# Fitting an antibody Fv to the loops of ATPase P

A phenylalanine in a surface loop was the most distinctive residue of this site on ATPase P, a protein from Betaproteobacteria. Near it lay a second loop containing proline and glycine, a short strand, and helical aspartates.

The target sequence, possibly one domain of the protein: MTVCEFGIIGMRDEQCLRTVTNAIQDLPGITHVEITLASGRATIEFGTFVSEADIRQAVEDAGFATE

The starting antibody Fv: VH: EVQLLESGGGLEQPGGSLRLSCVVSGFTISAPWLNWVRQAPGKGLEWVAIILYRSGRTYHADSVKGRFTISRDDSKNTLFLQMNNLRAEDTAVYYCTTERRISRPGLAYFWGQGTLVTVSS VL: DIVMTQSPLSLPVSPGEPASISCRSTQSFSGSTNIYIDWYLQKPGQSPQLLIYLASNRYSGVPDRFSGSGSGTYFTLKISRVEAEDFGVYYCVQTLDAPITFGQGTKLEIK

Structure prediction before any mutation:
Amino acid sequence: MTVCEFGIIGMRDEQCLRTVTNAIQDLPGITHVEITLASGRATIEFGTFVSEADIRQAVEDAGFATE
Amino acid sequence: EVQLLESGGGLEQPGGSLRLSCVVSGFTISAPWLNWVRQAPGKGLEWVAIILYRSGRTYHADSVKGRFTISRDDSKNTLFLQMNNLRAEDTAVYYCTTERRISRPGLAYFWGQGTLVTVSS
Amino acid sequence: DIVMTQSPLSLPVSPGEPASISCRSTQSFSGSTNIYIDWYLQKPGQSPQLLIYLASNRYSGVPDRFSGSGSGTYFTLKISRVEAEDFGVYYCVQTLDAPITFGQGTKLEIK
């Protein structure tokens, strides 16, 4: 089990949060998603099928930059 | 209606090669994650390989690493399994399958009918 | 690798009786929002068909006599009343980590 943390830029409301959360959870082997709307901080736990780069790409594909 | 149709199976000698195809209809191949799963005669299910939707990254079972390569051609809506240096233990029915999407569960869990690969002298 | 071990491997039942099949993993799925355990039925001569996904969710069209439960390392598929169309081989599978691993299968057969 691997953990990554990163920032998400541009989430303005709960709908943005739902959109990003769904994009991450559609990846294989995501076991925990924690995203704080106010801070933009994401903490993601995942298995071997996915990498931090894949998770960041899913967020960016959903329309939000990562840092 | 989603359908997965495997083809390319047949009889081959040890050391030979085959290329399996899985034509997808009813949705675009780039939407779900795609797998090959095999079943030797009279045996259980064994995962072979997966290709991920977003990254295109691939993973292979240790039993096939270096010999089999999963790939896809989005323009043909087709998944492939290139099988090189075949061995008798590769004899099985090979299925292509889709992996789950939690946000869109109706785009997941489809299986083809399978294609038989037989490897013998 | 996460090993999935099914029990029993053969389960003779009469139509109308209940059935219970278990699956144990070598790695705990505790603490996960999604539990990546699925259950399939393979009837003779057919491809596997999904019954239960993410441990407890019935797939579309699956009768409500099928239920899945479990957490941690222990998972169960139950059939409240076995019907004629339920006979075949049942597989559990974990899809959390590579390699994807299936249980050995449980053959549900007419007593």

Residues are numbered sequentially along each chain, not by an antibody convention. Every structure here, and every gain, loss or tie in binding, was a computational estimate and not a measurement.

At the start, heavy Ile50, Leu52 and Tyr59 and light Ala98 and Ile100 surrounded target Phe49. Light CDR1 lay along target Gly29 to Thr31, and heavy CDR3 met target Asp26. Each round was compared with the parent sequence, the best design up to that point.

## Round 1: heavy isoleucine 50 to tryptophan and arginine 57 to tryptophan; light alanine 98 to leucine

With these edits in place, the binder was predicted to bind worse. No reliable pose emerged. All three original residues had touched target Phe49, so their larger replacements may have crowded it.

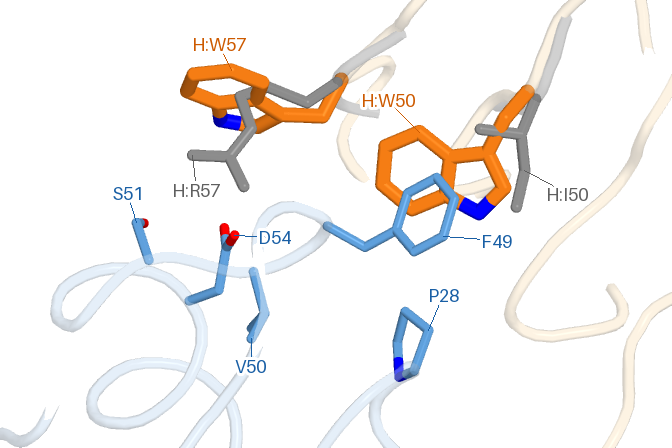
Heavy Trp50 and Trp57 overlaid on the parent pose near target Pro28, Phe49 and Asp54, with old side chains gray, new ones orange and target residues blue. The close-ups each come from a single predicted structure, whose polar contacts are dashed; only those that persist from model to model count as bonds in the text.

## Round 2: heavy serine 103 to tyrosine

This edit yielded predicted binding about equal to that of the parent sequence, which was retained. Serine had hydrogen-bonded to target Asp26, whereas tyrosine made no lasting contact. Those bonds therefore seemed dispensable.

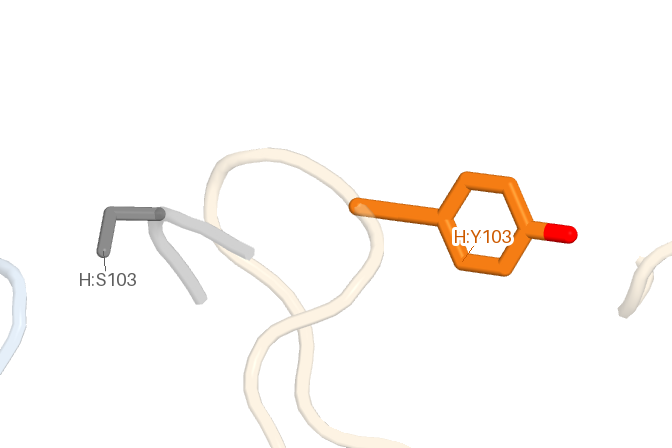
Heavy serine 103 to tyrosine, with the old binder overlaid on the new pose.

## Round 3: heavy serine 103 to tyrosine; light threonine 95 to valine and isoleucine 100 to phenylalanine

With the parent sequence as baseline, these edits lowered predicted affinity. The pose was uncertain. Since heavy Tyr103 had been tolerated alone, suspicion fell on the light edits, both beside target Phe49, where Ile100 had supplied nonpolar contact.

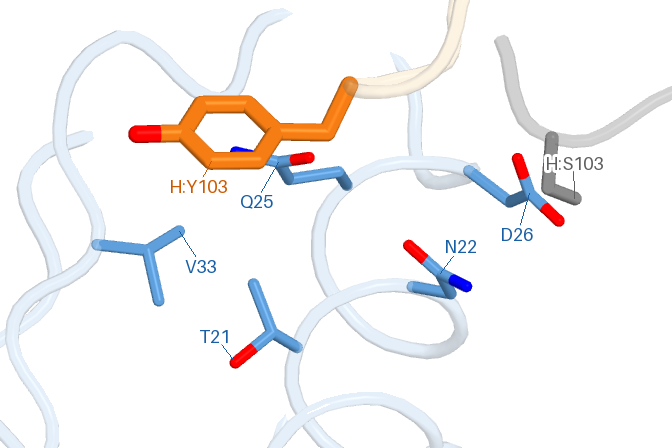
Heavy Tyr103 overlaid on the parent pose near target Asn22, Gln25 and Asp26.

## Round 4: heavy arginine 57 to glutamine; light threonine 95 to tryptophan and isoleucine 100 to tryptophan

These edits made the binder looser in the prediction. Again no dependable pose was found. Glutamine could not reproduce the arginine's salt bridge to target Asp54, and two indole rings may have overfilled the space around target Phe49.

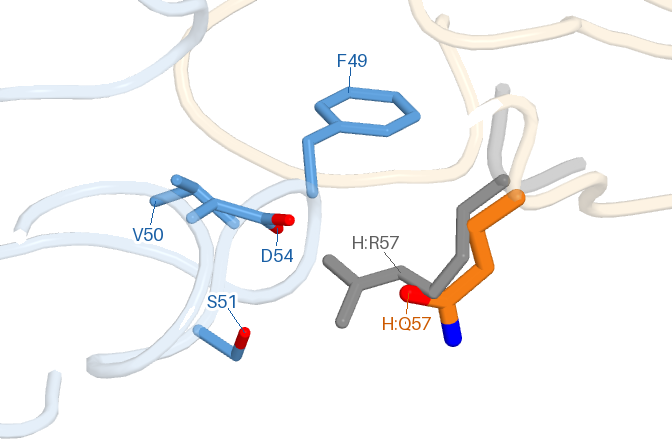
Heavy Gln57 overlaid on the parent pose near target Phe49, Ser51 and Asp54.

## Round 5: heavy proline 32 to glutamine and arginine 57 to glutamate; light tyrosine 59 to phenylalanine

Carrying these edits, the binder was predicted to bind much like the parent sequence, which stayed. Heavy position 57 lost its bonds to target Phe49, Ser51 and Asp54, and the other two positions made no persistent contact before or after. Tolerance of a charge reversal suggested that the arginine was not essential.

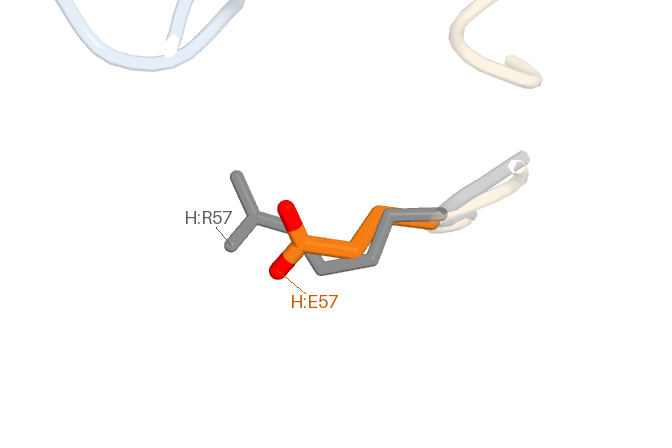
Heavy arginine 57 to glutamate, with the old binder overlaid on the new pose.

## Round 6: light asparagine 34 to serine

With serine in place, predicted binding improved, and this variant became the parent sequence. Asparagine had grazed target Gln25 and Ile30, while serine grazed only Ile30. Elsewhere, light Thr33 gained a hydrogen bond to the target Thr31 backbone, and heavy Arg104 formed a salt bridge with target Asp26 as heavy Ser103 let go. The benefit was probably indirect.

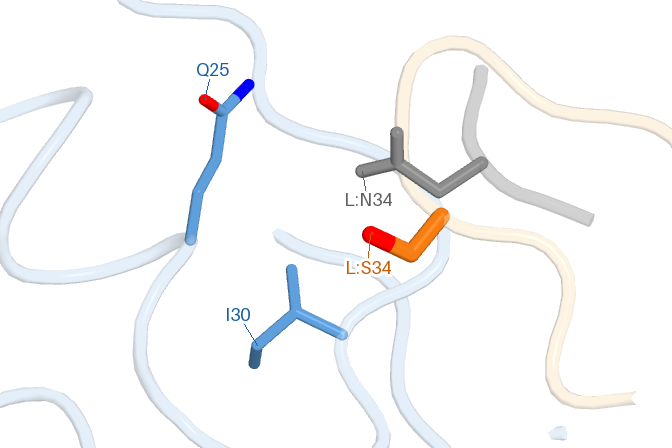
Light asparagine 34 to serine beside target Gln25 and Ile30.

## Round 7: heavy proline 32 to tryptophan and proline 105 to serine; light aspartate 97 to glutamate

Together these edits yielded a tighter predicted binder and were carried forward. Light Glu97 kept the aspartate's hydrogen bonds to target Thr48, and also reached the target Met1 backbone and rested against Gly47. Its extra methylene offered a plausible explanation, although the heavy edits, which made no stable contact, could have altered loop shape.

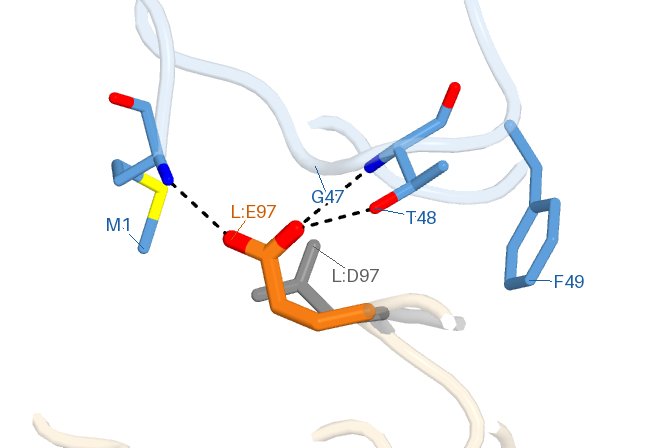
Light aspartate 97 to glutamate beside target Met1, Gly47 and Thr48.

## Round 8: heavy leucine 52 to phenylalanine, arginine 57 to aspartate and serine 103 to aspartate

Against the parent sequence, these edits sharply lowered predicted affinity. Heavy Phe52 still lay against target Phe49, but neither aspartate engaged, and light CDR3 lost contacts with target Met1 and Gly47. Repulsion from target Asp26 and Asp54 was possible, though the earlier tolerance of heavy Glu57 argued against blaming charge at 57 alone.

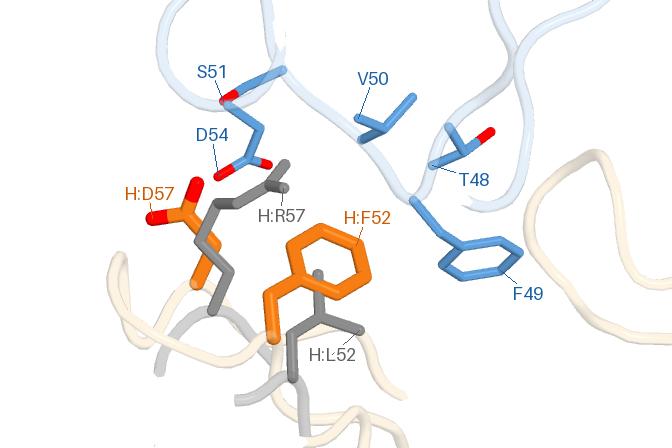
Heavy Phe52 and Asp57 near target Phe49, Ser51 and Asp54.

## Round 9: heavy isoleucine 50 to methionine; light glycine 31 to leucine, glutamate 97 to methionine and alanine 98 to phenylalanine

This combination made the binder far looser in the prediction. No credible pose remained. Methionine lacked the carboxylate with which light Glu97 accepted hydrogen bonds, and light Phe98 put a ring where alanine had fitted against target Thr48 and Phe49. Neither effect was isolated.

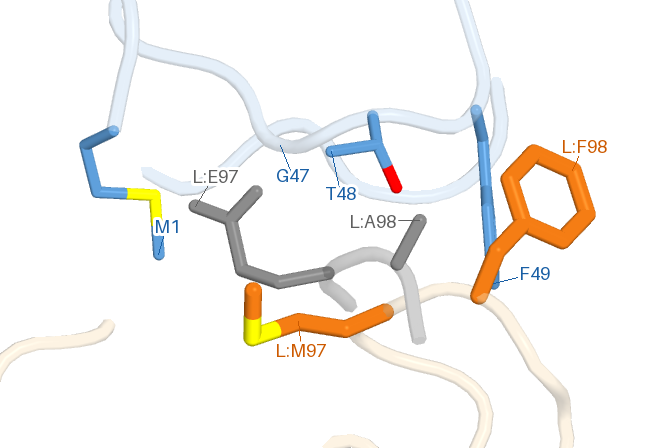
Light Met97 and Phe98 near target Met1, Gly47, Thr48 and Phe49.

## Round 10: light phenylalanine 29 to tyrosine, threonine 33 to aspartate and serine 34 to asparagine

Carrying these edits, the binder was predicted to bind better, and it became the parent sequence. Light Thr33 had rested against target Gln25 and Thr31. Aspartate instead hydrogen-bonded to Gln25 and the backbones of Thr31 and Val33, and contacted His32. The restored light Asn34 bonded to target Gln25 and the Ile30 backbone, while light Tyr29 made no firm contact.

Short polar side chains appeared well matched to this exposed backbone. Asparagine's return also suggested that the preference at light 34 depended on its neighbors.

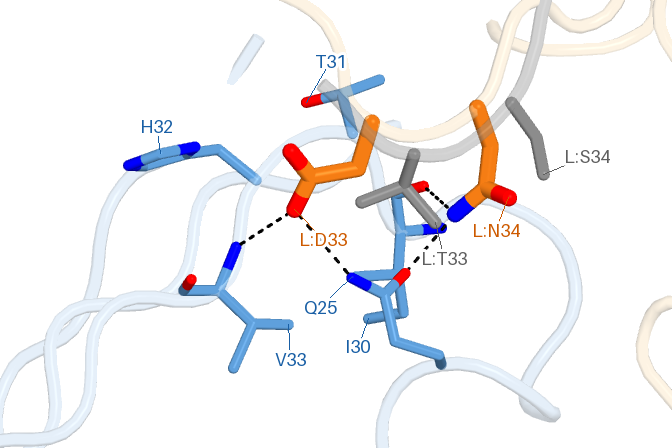
Light Asp33 and Asn34 beside target Gln25 and Ile30 to Val33.

## Round 11: heavy arginine 57 to leucine and tyrosine 59 to valine; light glutamate 97 to aspartate

With these edits in place, predicted binding was much worse. Both heavy positions lost their hold, including the tyrosine's hydrogen bond to the target Thr48 backbone and its cover over Thr48 and Phe49. Light Asp97 kept target Thr48 but fell short of Met1 and Gly47. The damage probably came from weakening several supports of one target loop.

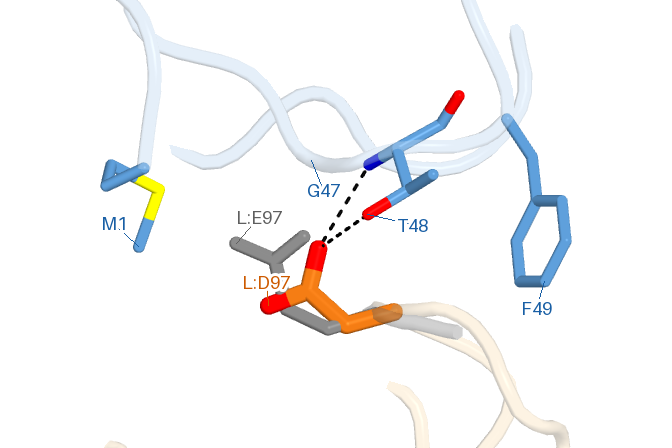
Light glutamate 97 to aspartate near target Met1, Gly47 and Thr48.

## Round 12: heavy leucine 52 to methionine and serine 103 to arginine; light tyrosine 36 to serine

These edits yielded a much looser predicted binder. The heavy positions kept similar contacts. Light Tyr36, however, had covered target Pro28 to Thr31 and hydrogen-bonded to the loop's backbone, whereas serine only brushed Gly29. Light Asp33 and Asn34 also lost target Gln25, making the missing ring the likeliest cause.

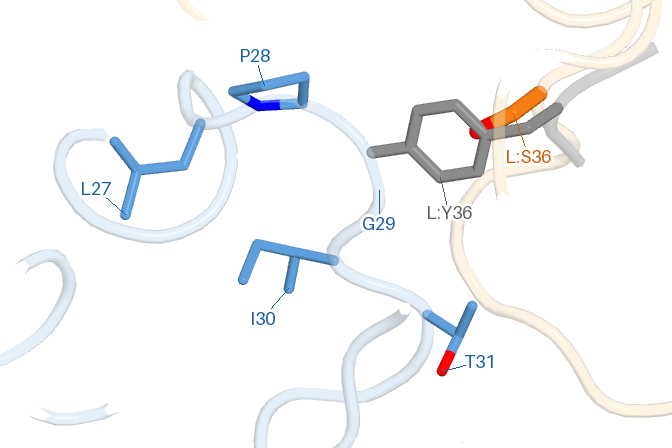
Light tyrosine 36 to serine beside target Leu27 to Thr31.

## Round 13: heavy isoleucine 50 to tyrosine

Relative to the parent sequence, tyrosine lowered predicted affinity. It still contacted target Phe49, but heavy Trp33 lost its contact with that residue, and heavy Arg57 lost its bond to the Phe49 backbone. The larger ring seemed to disturb a pocket that isoleucine already filled.

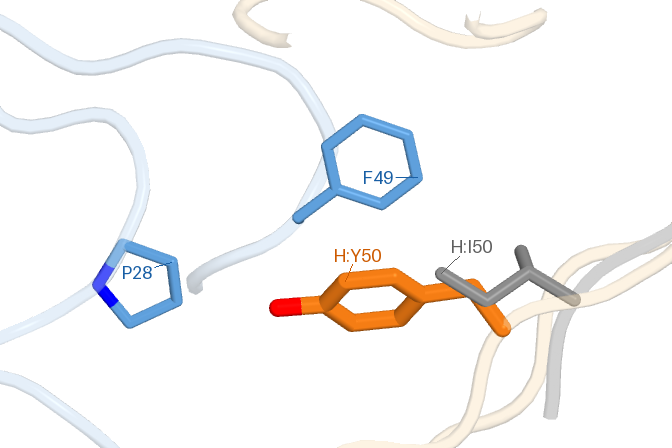
Heavy isoleucine 50 to tyrosine beside target Pro28 and Phe49.

## Round 14: light tyrosine 36 to phenylalanine

This edit left the binder neither clearly tighter nor looser in the prediction, and the parent sequence stayed. Phenylalanine gave up the backbone hydrogen bonds and the contact with target Pro28, but still covered Gly29 to Thr31. The ring apparently mattered more than the hydroxyl, perhaps because glycine, lacking a side chain, lets a flat surface approach closely.

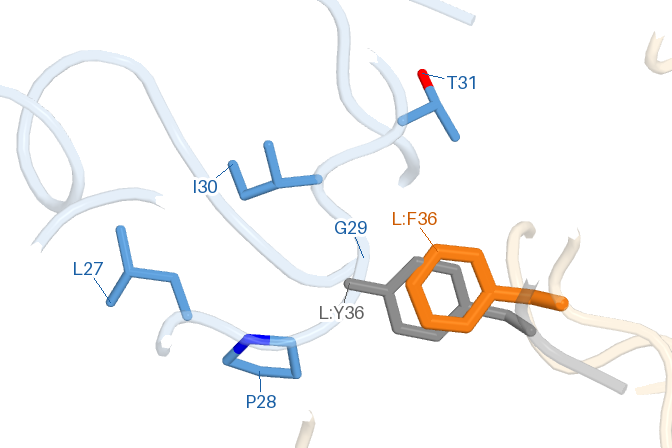
Light tyrosine 36 to phenylalanine beside target Leu27 to Thr31.

## Round 15: heavy arginine 54 to lysine; light tyrosine 36 to lysine and leucine 96 to phenylalanine

Carrying these edits, the binder was predicted to bind far worse. It had no trustworthy pose. Heavy Arg54 had been only marginally engaged. Light Lys36 replaced a ring with a flexible, charged chain, and light Phe96 enlarged a residue fitted among target Met1, Gly29, Thr31 and Gly47. Either light edit could have been responsible.

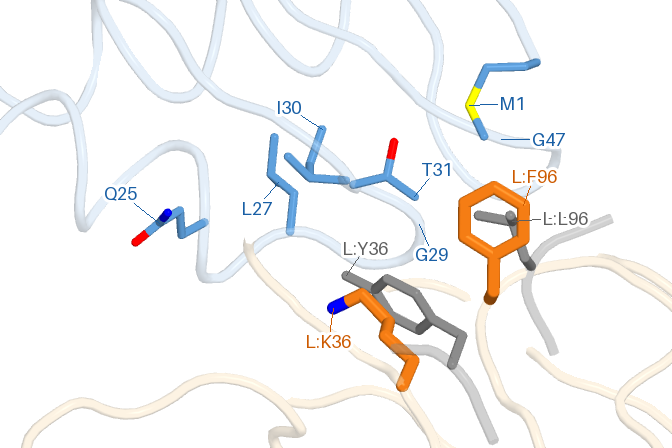
Light Lys36 and Phe96 near target Met1, Gly29, Thr31 and Gly47.

## Round 16: heavy leucine 52 to glutamine; light aspartate 33 to tyrosine, threonine 95 to methionine and glutamate 97 to aspartate

With these edits in place, predicted binding weakened. Heavy Gln52 only skimmed target Phe49, as light 95 did before and after. Light Tyr33 kept target Gln25 and Thr31 but lost His32 and Val33, and light Asp97 again missed Met1 and Gly47. Several modest losses may have added up.

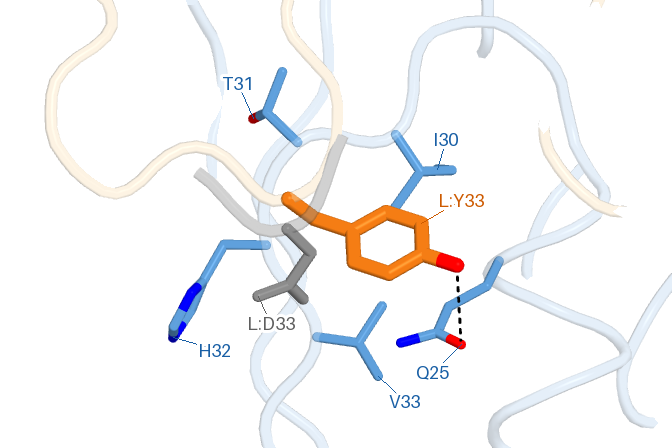
Light aspartate 33 to tyrosine beside target Gln25 and Ile30 to Val33.

## Round 17: light tyrosine 36 to asparagine

Applied alone, this edit yielded a looser predicted binder. Asparagine made only glancing contact with target Gly29 and Thr31, and light Asp33 lost its bond to target Gln25. Set beside the tolerated phenylalanine, this indicated that a small polar group could not replace the ring.

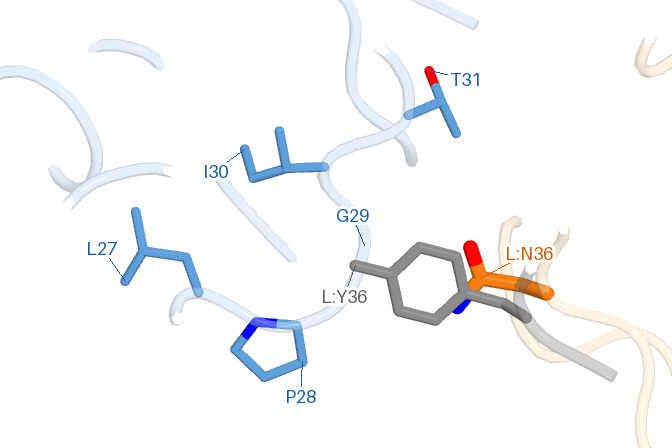
Light tyrosine 36 to asparagine beside target Leu27 to Thr31.

## Round 18: heavy isoleucine 29 to serine and arginine 54 to lysine; light tyrosine 36 to tryptophan and alanine 98 to serine

With the parent sequence as baseline, these edits raised predicted affinity and were kept. Light Trp36 lay on target Pro28 and Gly29 and retained a hydrogen bond to the Ile30 backbone. Heavy Lys54 formed a salt bridge with target Asp61, and heavy Trp32 now reached target Pro28. Light Ser98 preserved the alanine's contacts, while heavy 29 stayed out of contact. The credit could not be assigned to any one edit.

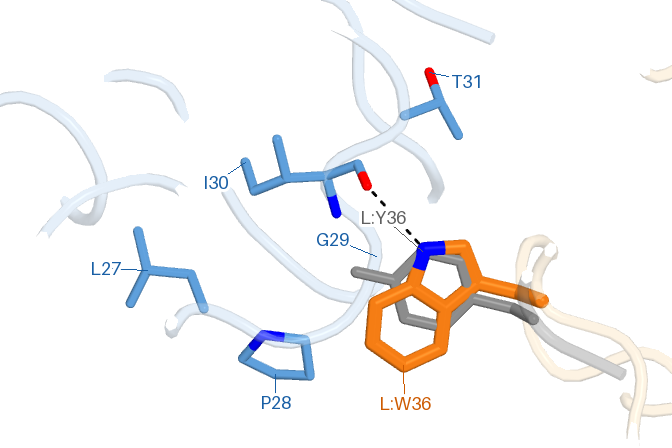
Light tyrosine 36 to tryptophan beside target Leu27 to Thr31.

## The final design

Round 18 gave the best design overall, with a confidently modelled interface and predicted binding far better than at the start. It carried heavy Ser29, Trp32, Lys54 and Ser105, and light Tyr29, Asp33, Trp36, Glu97 and Ser98.

Its sequence: VH: EVQLLESGGGLEQPGGSLRLSCVVSGFTSSAWWLNWVRQAPGKGLEWVAIILYKSGRTYHADSVKGRFTISRDDSKNTLFLQMNNLRAEDTAVYYCTTERRISRSGLAYFWGQGTLVTVSS VL: DIVMTQSPLSLPVSPGEPASISCRSTQSYSGSDNIWIDWYLQKPGQSPQLLIYLASNRYSGVPDRFSGSGSGTYFTLKISRVEAEDFGVYYCVQTLESPITFGQGTKLEIK

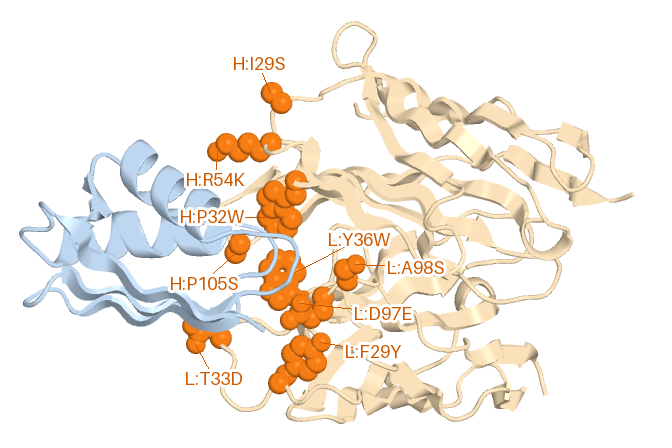
The final complex, with the target pale blue, the binder pale orange and side chains that differ from the start as orange spheres.

## What the target asked of a binder

Around target Phe49, the predictions favored the existing nonpolar lining of heavy Trp33, Ile50, Leu52 and Tyr59 and light Ile100, with a small residue at light 98. Over target Pro28 and Gly29, they favored an aromatic ring at light 36, the preference best supported by single edits.

They also favored short polar residues at light 33 and 34 along target Ile30 to Val33, and leucine and glutamate at light 96 and 97 against target Met1, Gly47 and Thr48. Heavy Arg101 and Lys54 supplied positive charges for target Asp26 and Asp61. These choices rested on modelled contacts and combined edits, and so were less certain. The bonds made by heavy Arg57 and Ser103 appeared expendable.

The predictions disfavored added bulk around target Phe49, loss of the ring at light 36, and combinations that shortened light Glu97 or placed aspartates opposite the target's acidic residues.